# Minibinder mutations against a Solanaceae F-box domain-containing protein

Target, an F-box domain-containing protein from Solanaceae: MDYFGLMPEDCLSEILSFTSPEDTARLSTSSRGFNFAAESDVVWEKFLPSDYQNIISKSKSLMASPSMKQLYFSLCDSPILTDGGKMSFSLDKKTGKKCFMVSARELAISWSDTPHYWSWSSHPDSRFSEVANLRFVCWLDMRGKIETRLLSKRTNYVAYLVFKLKSGYYGLETANTFVRFVDRESDNEAEERASVVSLSTQEEHGENRSKRRDNGWLEIEMGKFFNDAGEDGDVEARLMEVRRLSAKGGLIVQGIEFRPE

Starting binder: MSHEEKIDQVEQMAERIKENGESLQAAKFVYIPVKTLIKQLGFSEEDFKDEIEEVEKAKKKSPKEMAEALLKLIKEVRKAAQ

Modelled complex:
């Protein structure tokens, strides 16, 4: 006898709302007692961020979904462009927490307006219209900001640089990164605690710190922060190599992604 | 980047070359954006002819001497931009 099949649907929905999207999806396909409630719009809408309608209303490309479950997984699997294409939005599949990527065009990149050093082009694998191509610099410095009010509350976030390397890249063996709350910590304070990372995939000096994404892009962790109530202003992620005046080239930047840990 | 931020950055680079004796590539890297800034500010290289001639002479001597000449050029560019 399936005891859950005898319960009112609102009781089953309440039970499911205290689980996770992952658990609800599993129960939808493996438990007859929960199947109907686990497919319902009431349950899946509760997993969406409370402001999801505002976020998707700013997107030009999102089509109507026939159900909240389908909308949820669409946002997990297919990031949408927001803010006029300056950012992308998606959901973390396990938790429903918000993920944003700030496009390379919205980053503050030293000398990015100077074609001798940086060029801008489309890239077939990028979600954005343009990527930044590093031709040649001796002073590598880039920053991306996001307003914490956009992010999920009470959530640990990690910032990632999302990039590729051209054949014949050079000078990318070391860089310094940090993440800071702009209003609470100066650049100088954050630089003193910066992490050393390698954008190179070569492993001569230990572990390769970059990781390959499923889509052929690379990512490297720039830093972590905790978003409490979204009231702490902007967070800025910075990657720099300004200590040596050695030549650097061959980096292709898609953006900086902020996602739950 | 603002023009002032670009001037500050090339000044920092030139100072680092002067202090450390960095490569000619690094000095050339500083020189190229200084020439770009002159154009972006609405000036010509003729407006800084004497300073540029000093840079070109120092370029044949050493990265350190080139950096010293670049700092003089950057100083005049900053002054003209104010």
């Amino acid at each position: 006898m399936d005891y859950f099949g005898l319960m009112p649907e609102d009781c089953l929905s309440e039970i499911l709302s205290f689980t996770s999207p992952e658990d609800t999806a599993r129960l939808s396909t493996s438990s007859r007692g929960f199947n109907f409630a686990a497919e319902s719009d009431v349950v899946w809408e509760k997993f969406l961020p409370s402001d999801y309608q505002n976020i998707i209303s700013k997107s030009k490309s999102l089509m109507a979904s026939p159900s909240m479950k389908q909308l949820y997984f669409s946002l997990c699997d297919s990031p949408i462009l927001t803010d006029g294409g300056k950012m992308s939005f998606s959901l973390d599949k396990k938790t429903g927490k918000k993920c944003f990527m700030v496009s390379a065009r919205e980053l503050a990149i030293s000398w990015s307006d100077t074609p001798h050093y940086w060029s801008w082009s489309s890239h077939p694998d990028s979600r954005f219209s343009e990527v930044a191509n590093l031709r040649f610099v001796c002073w590598l410095d880039m920053r991306g900001k996001i307003e914490t009010r956009l992010l999920s509350k009470r959530t640990n976030y990690v910032a990632y640089l999302v990039f590729k390397l051209k054949s014949g890249y050079y000078g990318l063996e070391t860089a310094n990164t940090f993440v800071r709350f702009v209003d609470r910590e100066s650049d100088n304070e954050a630089e003193e605690r910066a992490s050393v990372v390698s954008l190179s995939t070569q492993e001569e000096h230990g572990e390769n710190r970059s990781k390959r994404r499923d889509n052929g892009w690379l990512e490297i962790e720039m830093g972590k922060f905790f978003n409490d109530a979204g009231e702490d202003g902007d967070v800025e992620a910075r990657l720099m190599e300004v200590r040596r005046l050695s030549a650097k080239g061959g980096l292709i930047v898609q953006g900086i992604e902020f996602r739950p840990e | 980047m603002s023009h002032e931020e670009k001037i500050d950055q090339v000044e920092q680079m030139a100072e680092r070359i002067k202090e450390n004796g960095e490569s000619l590539q690094a000095a050339k890297f500083v020189y190229i954006p200084v020439k770009t800034l002159i154009k972006q500010l609405g000036f010509s290289e003729e407006d800084f002819k004497d300073e540029i001639e000093e840079v070109e002479k120092a370029k044949k001597k050493s990265p350190k001497e080139m950096a010293e000449a670049l700092l003089k050029l950057i100083k005049e560019v900053r002054k003209a931009a104010q």

All structures and binding effects were computed, not measured.

1. With Q9V and M13L in the binder, predicted affinity was far lower. On the binder's first helix, Q9 had hydrogen-bonded to target S110 and W111 and touched W139, while M13 lay against target W139 and L245. The candidate could not be placed reliably. Valine cannot make side-chain hydrogen bonds and leucine is shorter and branched, so either mutation could have been responsible.

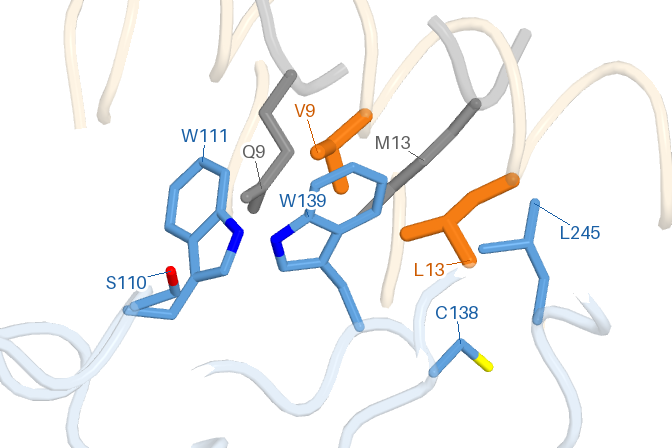
Q9V and M13L (old side chains gray, new ones orange) near target S110, W111, W139 and L245 (blue). These views use one predicted model apiece and draw its polar contacts as dashes; a bond that most other predictions lack is treated as absent in the text.

2. The affinity of the M13R, L37A candidate was estimated to be far below the baseline's, and no convincing complex emerged. Binder L37, on the second helix, had only grazed target W111. M13R was the likelier culprit, since it put a charge where methionine had met the hydrophobic target residues W139 and L245.

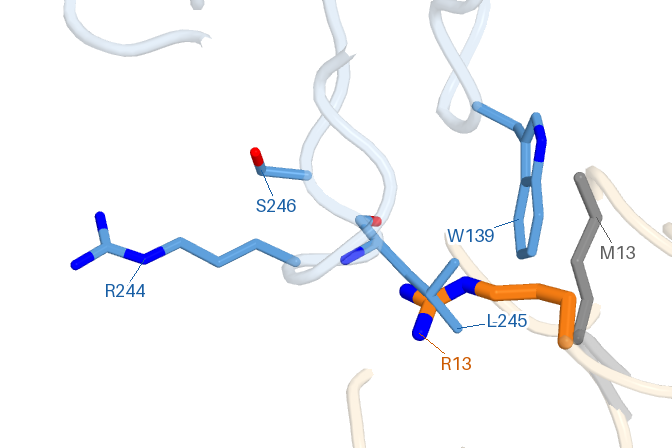
M13R with target W139, R244, L245 and S246.

3. The verdict on F29G with L37A was essentially unchanged predicted binding. On the second helix, F29 had rested on target F136 and C138; glycine just brushed C138. Position 37 stayed marginal to target W111, which strengthened the suspicion against M13R in the previous candidate. The contacts did not explain why losing a whole ring cost so little. The baseline was retained.

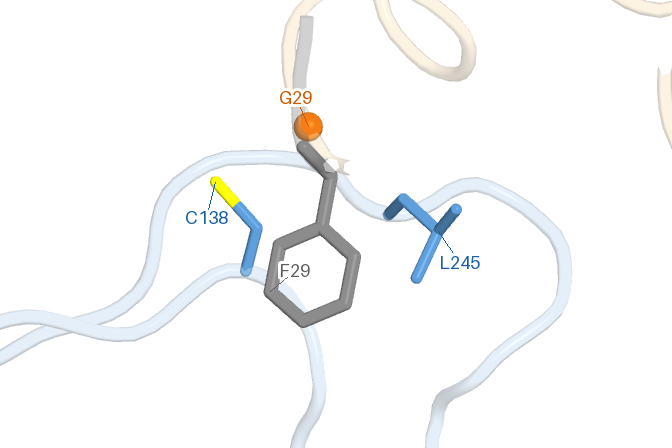
F29G with target C138 and L245.

4. Once K6I was introduced, computed affinity fell sharply, and the model found no dependable binding mode. Binder K6, on the first helix, had lain against target W111 and formed a salt bridge with D113. Isoleucine kept hydrocarbon bulk but gave up reach and charge, so this site probably needed more than a greasy side chain.

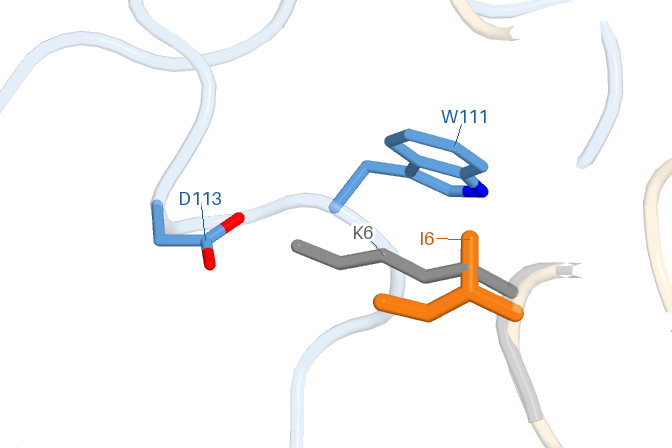
K6I with target W111 and D113.

5. The P33L candidate's affinity was estimated to be far above the baseline's. Leucine contacted target W111 and Y117, as proline had, but plausibly fitted those rings better while restoring a backbone NH to the second helix. Along that helix, Q25 now reached target F136, F29 reached W139 and T36 reached T114. Binder Q9 lost its hydrogen bond to target S110, and Q12 its contact with W139. P33L was carried forward as the baseline.

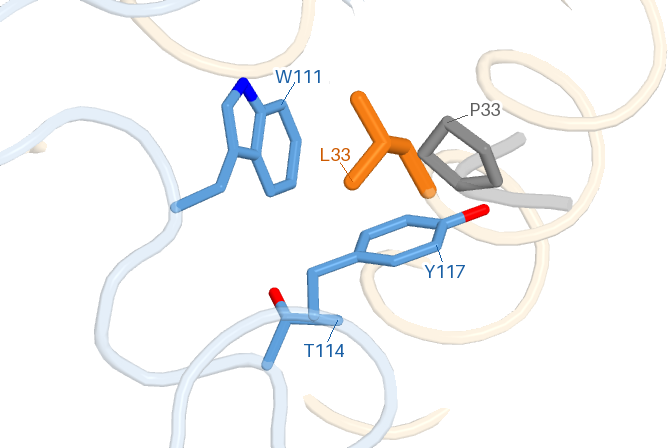
P33L with target W111, T114 and Y117.

6. For E22Q, the prediction was poorer binding. In the loop between the binder's first two helices, E22 had leaned on target L245; glutamine instead hydrogen-bonded to the backbone of target R243. Binder R16 lost its own bond to that backbone and its contact with L245, and Q25 left target F136. New hydrogen bonds from Q9 to target S110 and Q40 to target T114 apparently did not compensate.

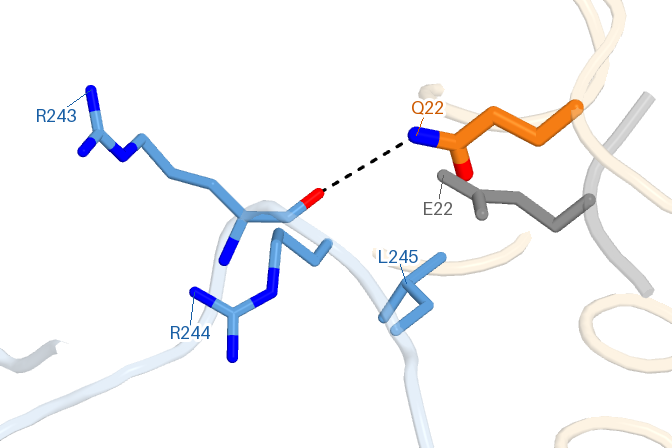
E22Q with target R243, R244 and L245.

7. With I32Y and T36V added, modelled affinity was higher. On the second helix, tyrosine kept isoleucine's contacts with target H116 and Y117, perhaps offering those rings a broader face. Valine made less contact with target T114 than threonine had, though it might have favored the helix. Neither mutation was tested alone, so the gain belonged to the pair, and both entered the baseline.

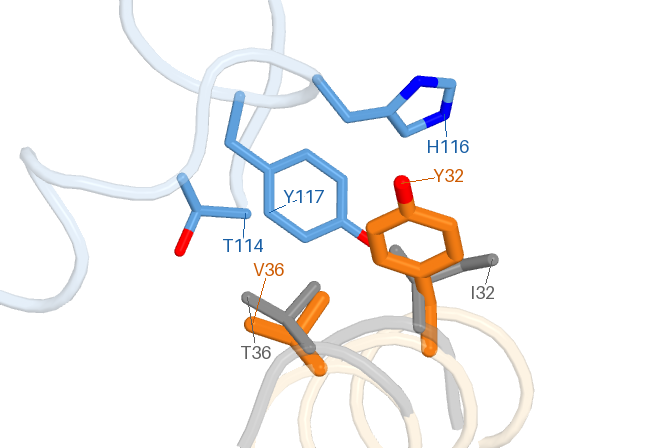
I32Y and T36V with target T114, H116 and Y117.

8. The V10W candidate was estimated to bind far more weakly than the baseline. Binder V10 had sat against target W111, which was also flanked by binder K6 and L33. With tryptophan there, no reliable complex was found, most likely because the large indole did not fit a space that suited valine.

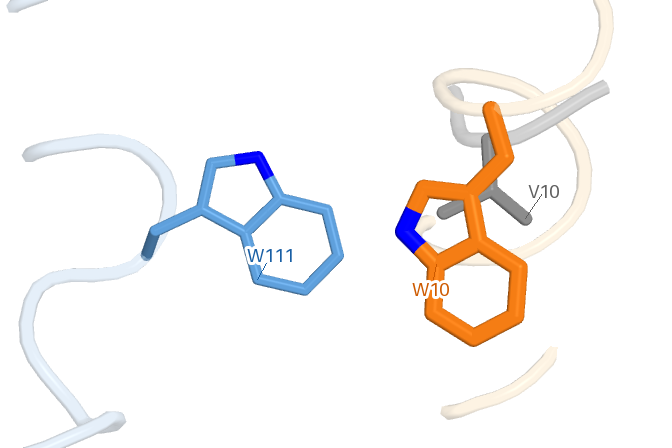
V10W with target W111.

9. M13A together with Y32E came out with much poorer predicted binding. Alanine still touched target W139 but lost L245, while glutamate left target H116 and scarcely reached Y117. Binder E22, Q25 and F29 also lost target L245, F136 and W139, respectively, although Q40 gained a hydrogen bond to target T114. Both mutations removed nonpolar surface, and their effects could not be separated.

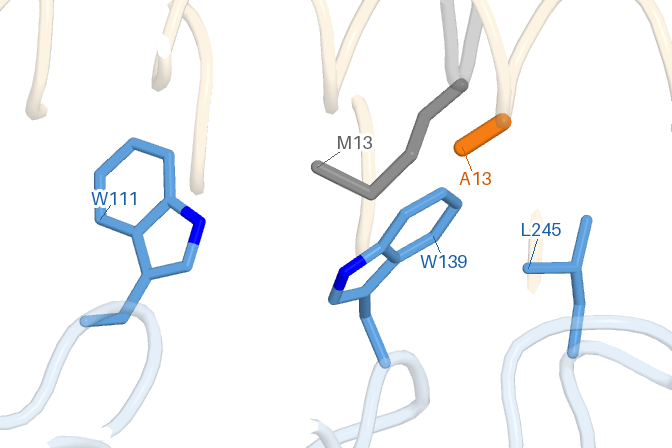
M13A with target W111, W139 and L245.

10. Once K6R was in the sequence, predicted affinity was about the same. Arginine preserved both the packing against target W111 and the salt bridge to D113. Set beside K6I, this suggested that a long, positively charged side chain was what mattered. The baseline kept its lysine.

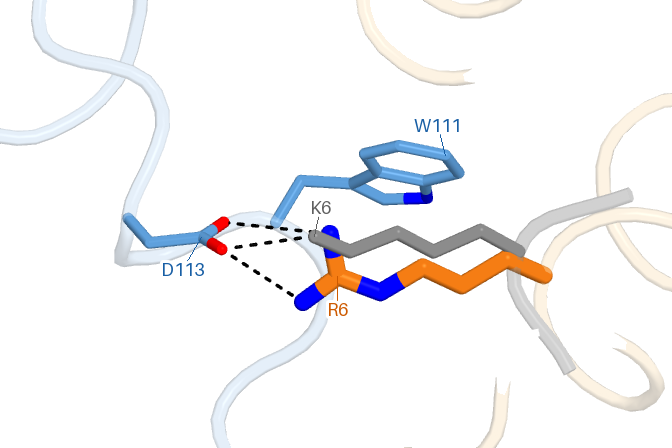
K6R with target W111 and D113.

11. The F29L candidate's affinity was estimated to be far lower than the baseline's. By now binder F29 contacted target Y117, F136, V137, C138 and W139, with a backbone hydrogen bond to Y117. Leucine lost that bond along with V137 and W139; binder Q25 also lost target F136, and Q40 its hydrogen bond to target D113. Glycine had been tolerated at 29 in the starting design, so the ring seemingly became important only as the second helix engaged more fully.

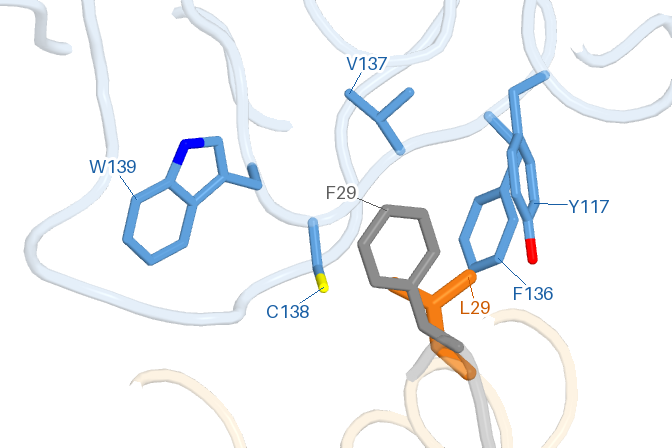
F29L with target Y117, F136, V137, C138 and W139.

12. The result for F29A with L33M was much poorer computed binding. Methionine kept leucine's contacts with target W111 and Y117, whereas alanine retained only C138. Binder E22 and Q25 lost target L245 and F136, Q40 switched its hydrogen bond from target D113 to T114, and M1 picked up W111. Given F29L, the missing ring was the likelier cause, though L33M could have contributed.

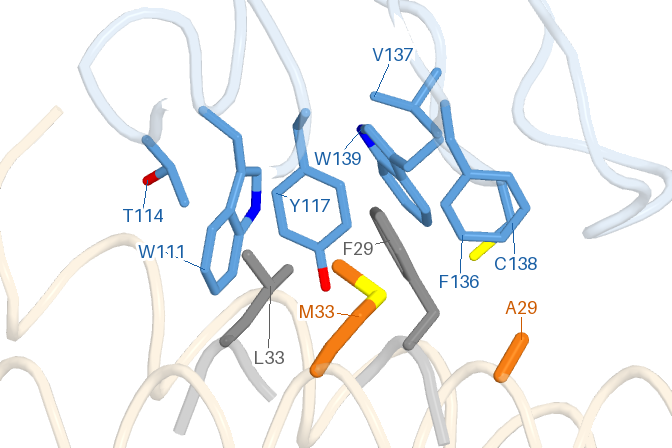
F29A and L33M with target W111, Y117, F136, C138 and W139.

13. With Q25W and L33V in place, expected affinity was far lower, and the binder had no trustworthy position on the target. Q25 had touched target F136, and L33 had packed against target W111 and Y117. Tryptophan might have crowded the first site, or the shorter, β-branched valine might have underfilled the second; this candidate could not distinguish the two.

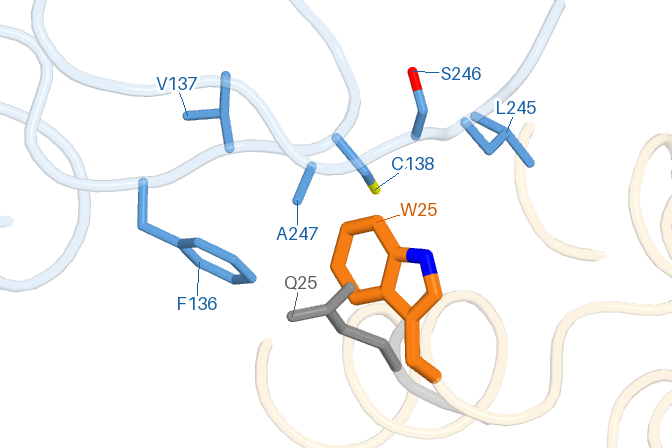
Q25W with target F136, V137, C138 and L245.

14. The affinity of the Q25T, F29Y candidate was estimated to be close to the baseline's. Threonine still touched target F136, and tyrosine covered target Y117, F136, V137 and C138. The W139 contact and the backbone bond to Y117 disappeared, while binder R16 gained target W139 and L37 gained W111. Keeping an aromatic ring seemed to matter more than keeping every contact. Neither mutation was carried forward.

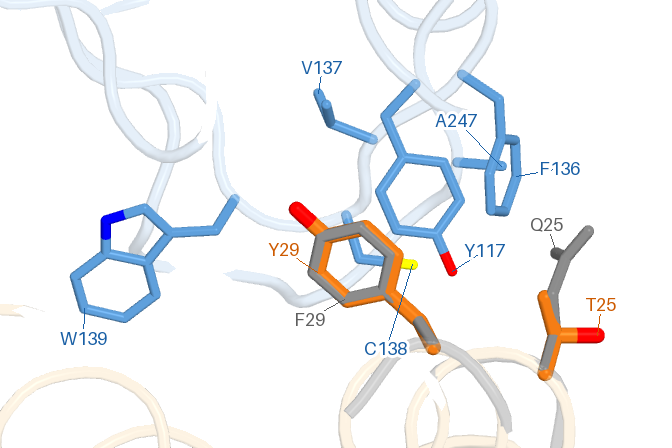
Q25T and F29Y with target Y117, F136, V137, C138 and W139.

15. For F29E, the upshot was much poorer predicted binding. Glutamate touched target Y117, V137 and C138 and hydrogen-bonded to the backbone of C138 and W139, and binder A26 gained C138. However, position 29 lost target F136 and its backbone bond to Y117, M13 and E22 both lost target L245, and Q40 lost D113. The new hydrogen bonds probably could not pay for replacing a ring with a charge in a largely hydrophobic patch.

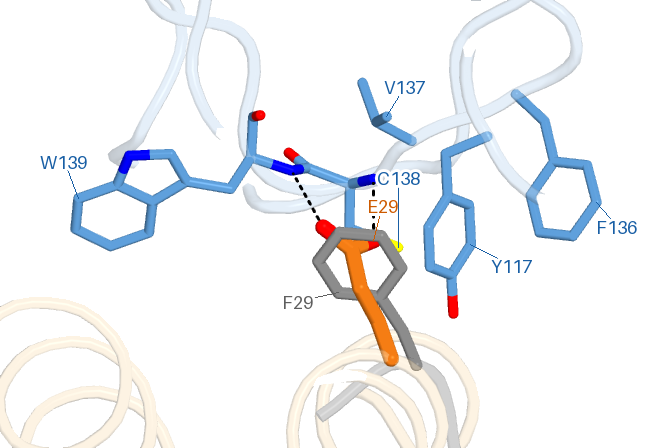
F29E with target Y117, F136, V137, C138 and W139.

The best design was candidate 7, carrying I32Y, P33L and T36V. It had a confidently modelled interface and was predicted to bind far better than the starting binder.

Final binder: MSHEEKIDQVEQMAERIKENGESLQAAKFVYYLVKVLIKQLGFSEEDFKDEIEEVEKAKKKSPKEMAEALLKLIKEVRKAAQ

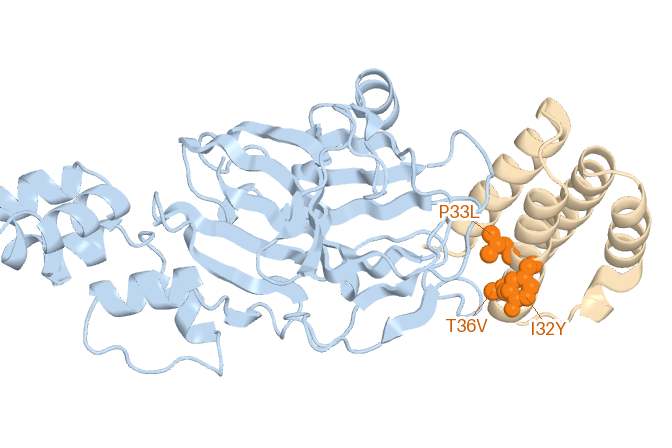
The final complex, with the target pale blue, the binder pale orange and the side chains that differ from the start as orange spheres.

On this target, the predictions favored nonpolar packing against a group of aromatic loop residues, supported by a few polar contacts. On the binder's second helix, that meant leucine at 33 against target W111 and Y117, the clearest single gain. With the improved helix, it also meant phenylalanine or tyrosine at 29, over target Y117 and F136 to C138. Tyrosine at 32, beside target H116 and Y117, was favored jointly with valine at 36.

On the first helix, the predictions favored lysine or arginine at 6 for target W111 and D113, and a compact valine at 10. Glutamine at 9 and methionine at 13, the latter against target W139 and L245, were best left alone, although they were only changed in double mutants. In the loop, glutamate at 22 was preferred to glutamine.

The predictions argued against losing the long, charged side chain at 6, adding bulk at 10, and putting leucine or glutamate at 29 in the improved design. Less certainly, they disfavored charge at 13 or 32 and the combination of tryptophan at 25 with valine at 33. New hydrogen bonds did not make up for lost packing in these models.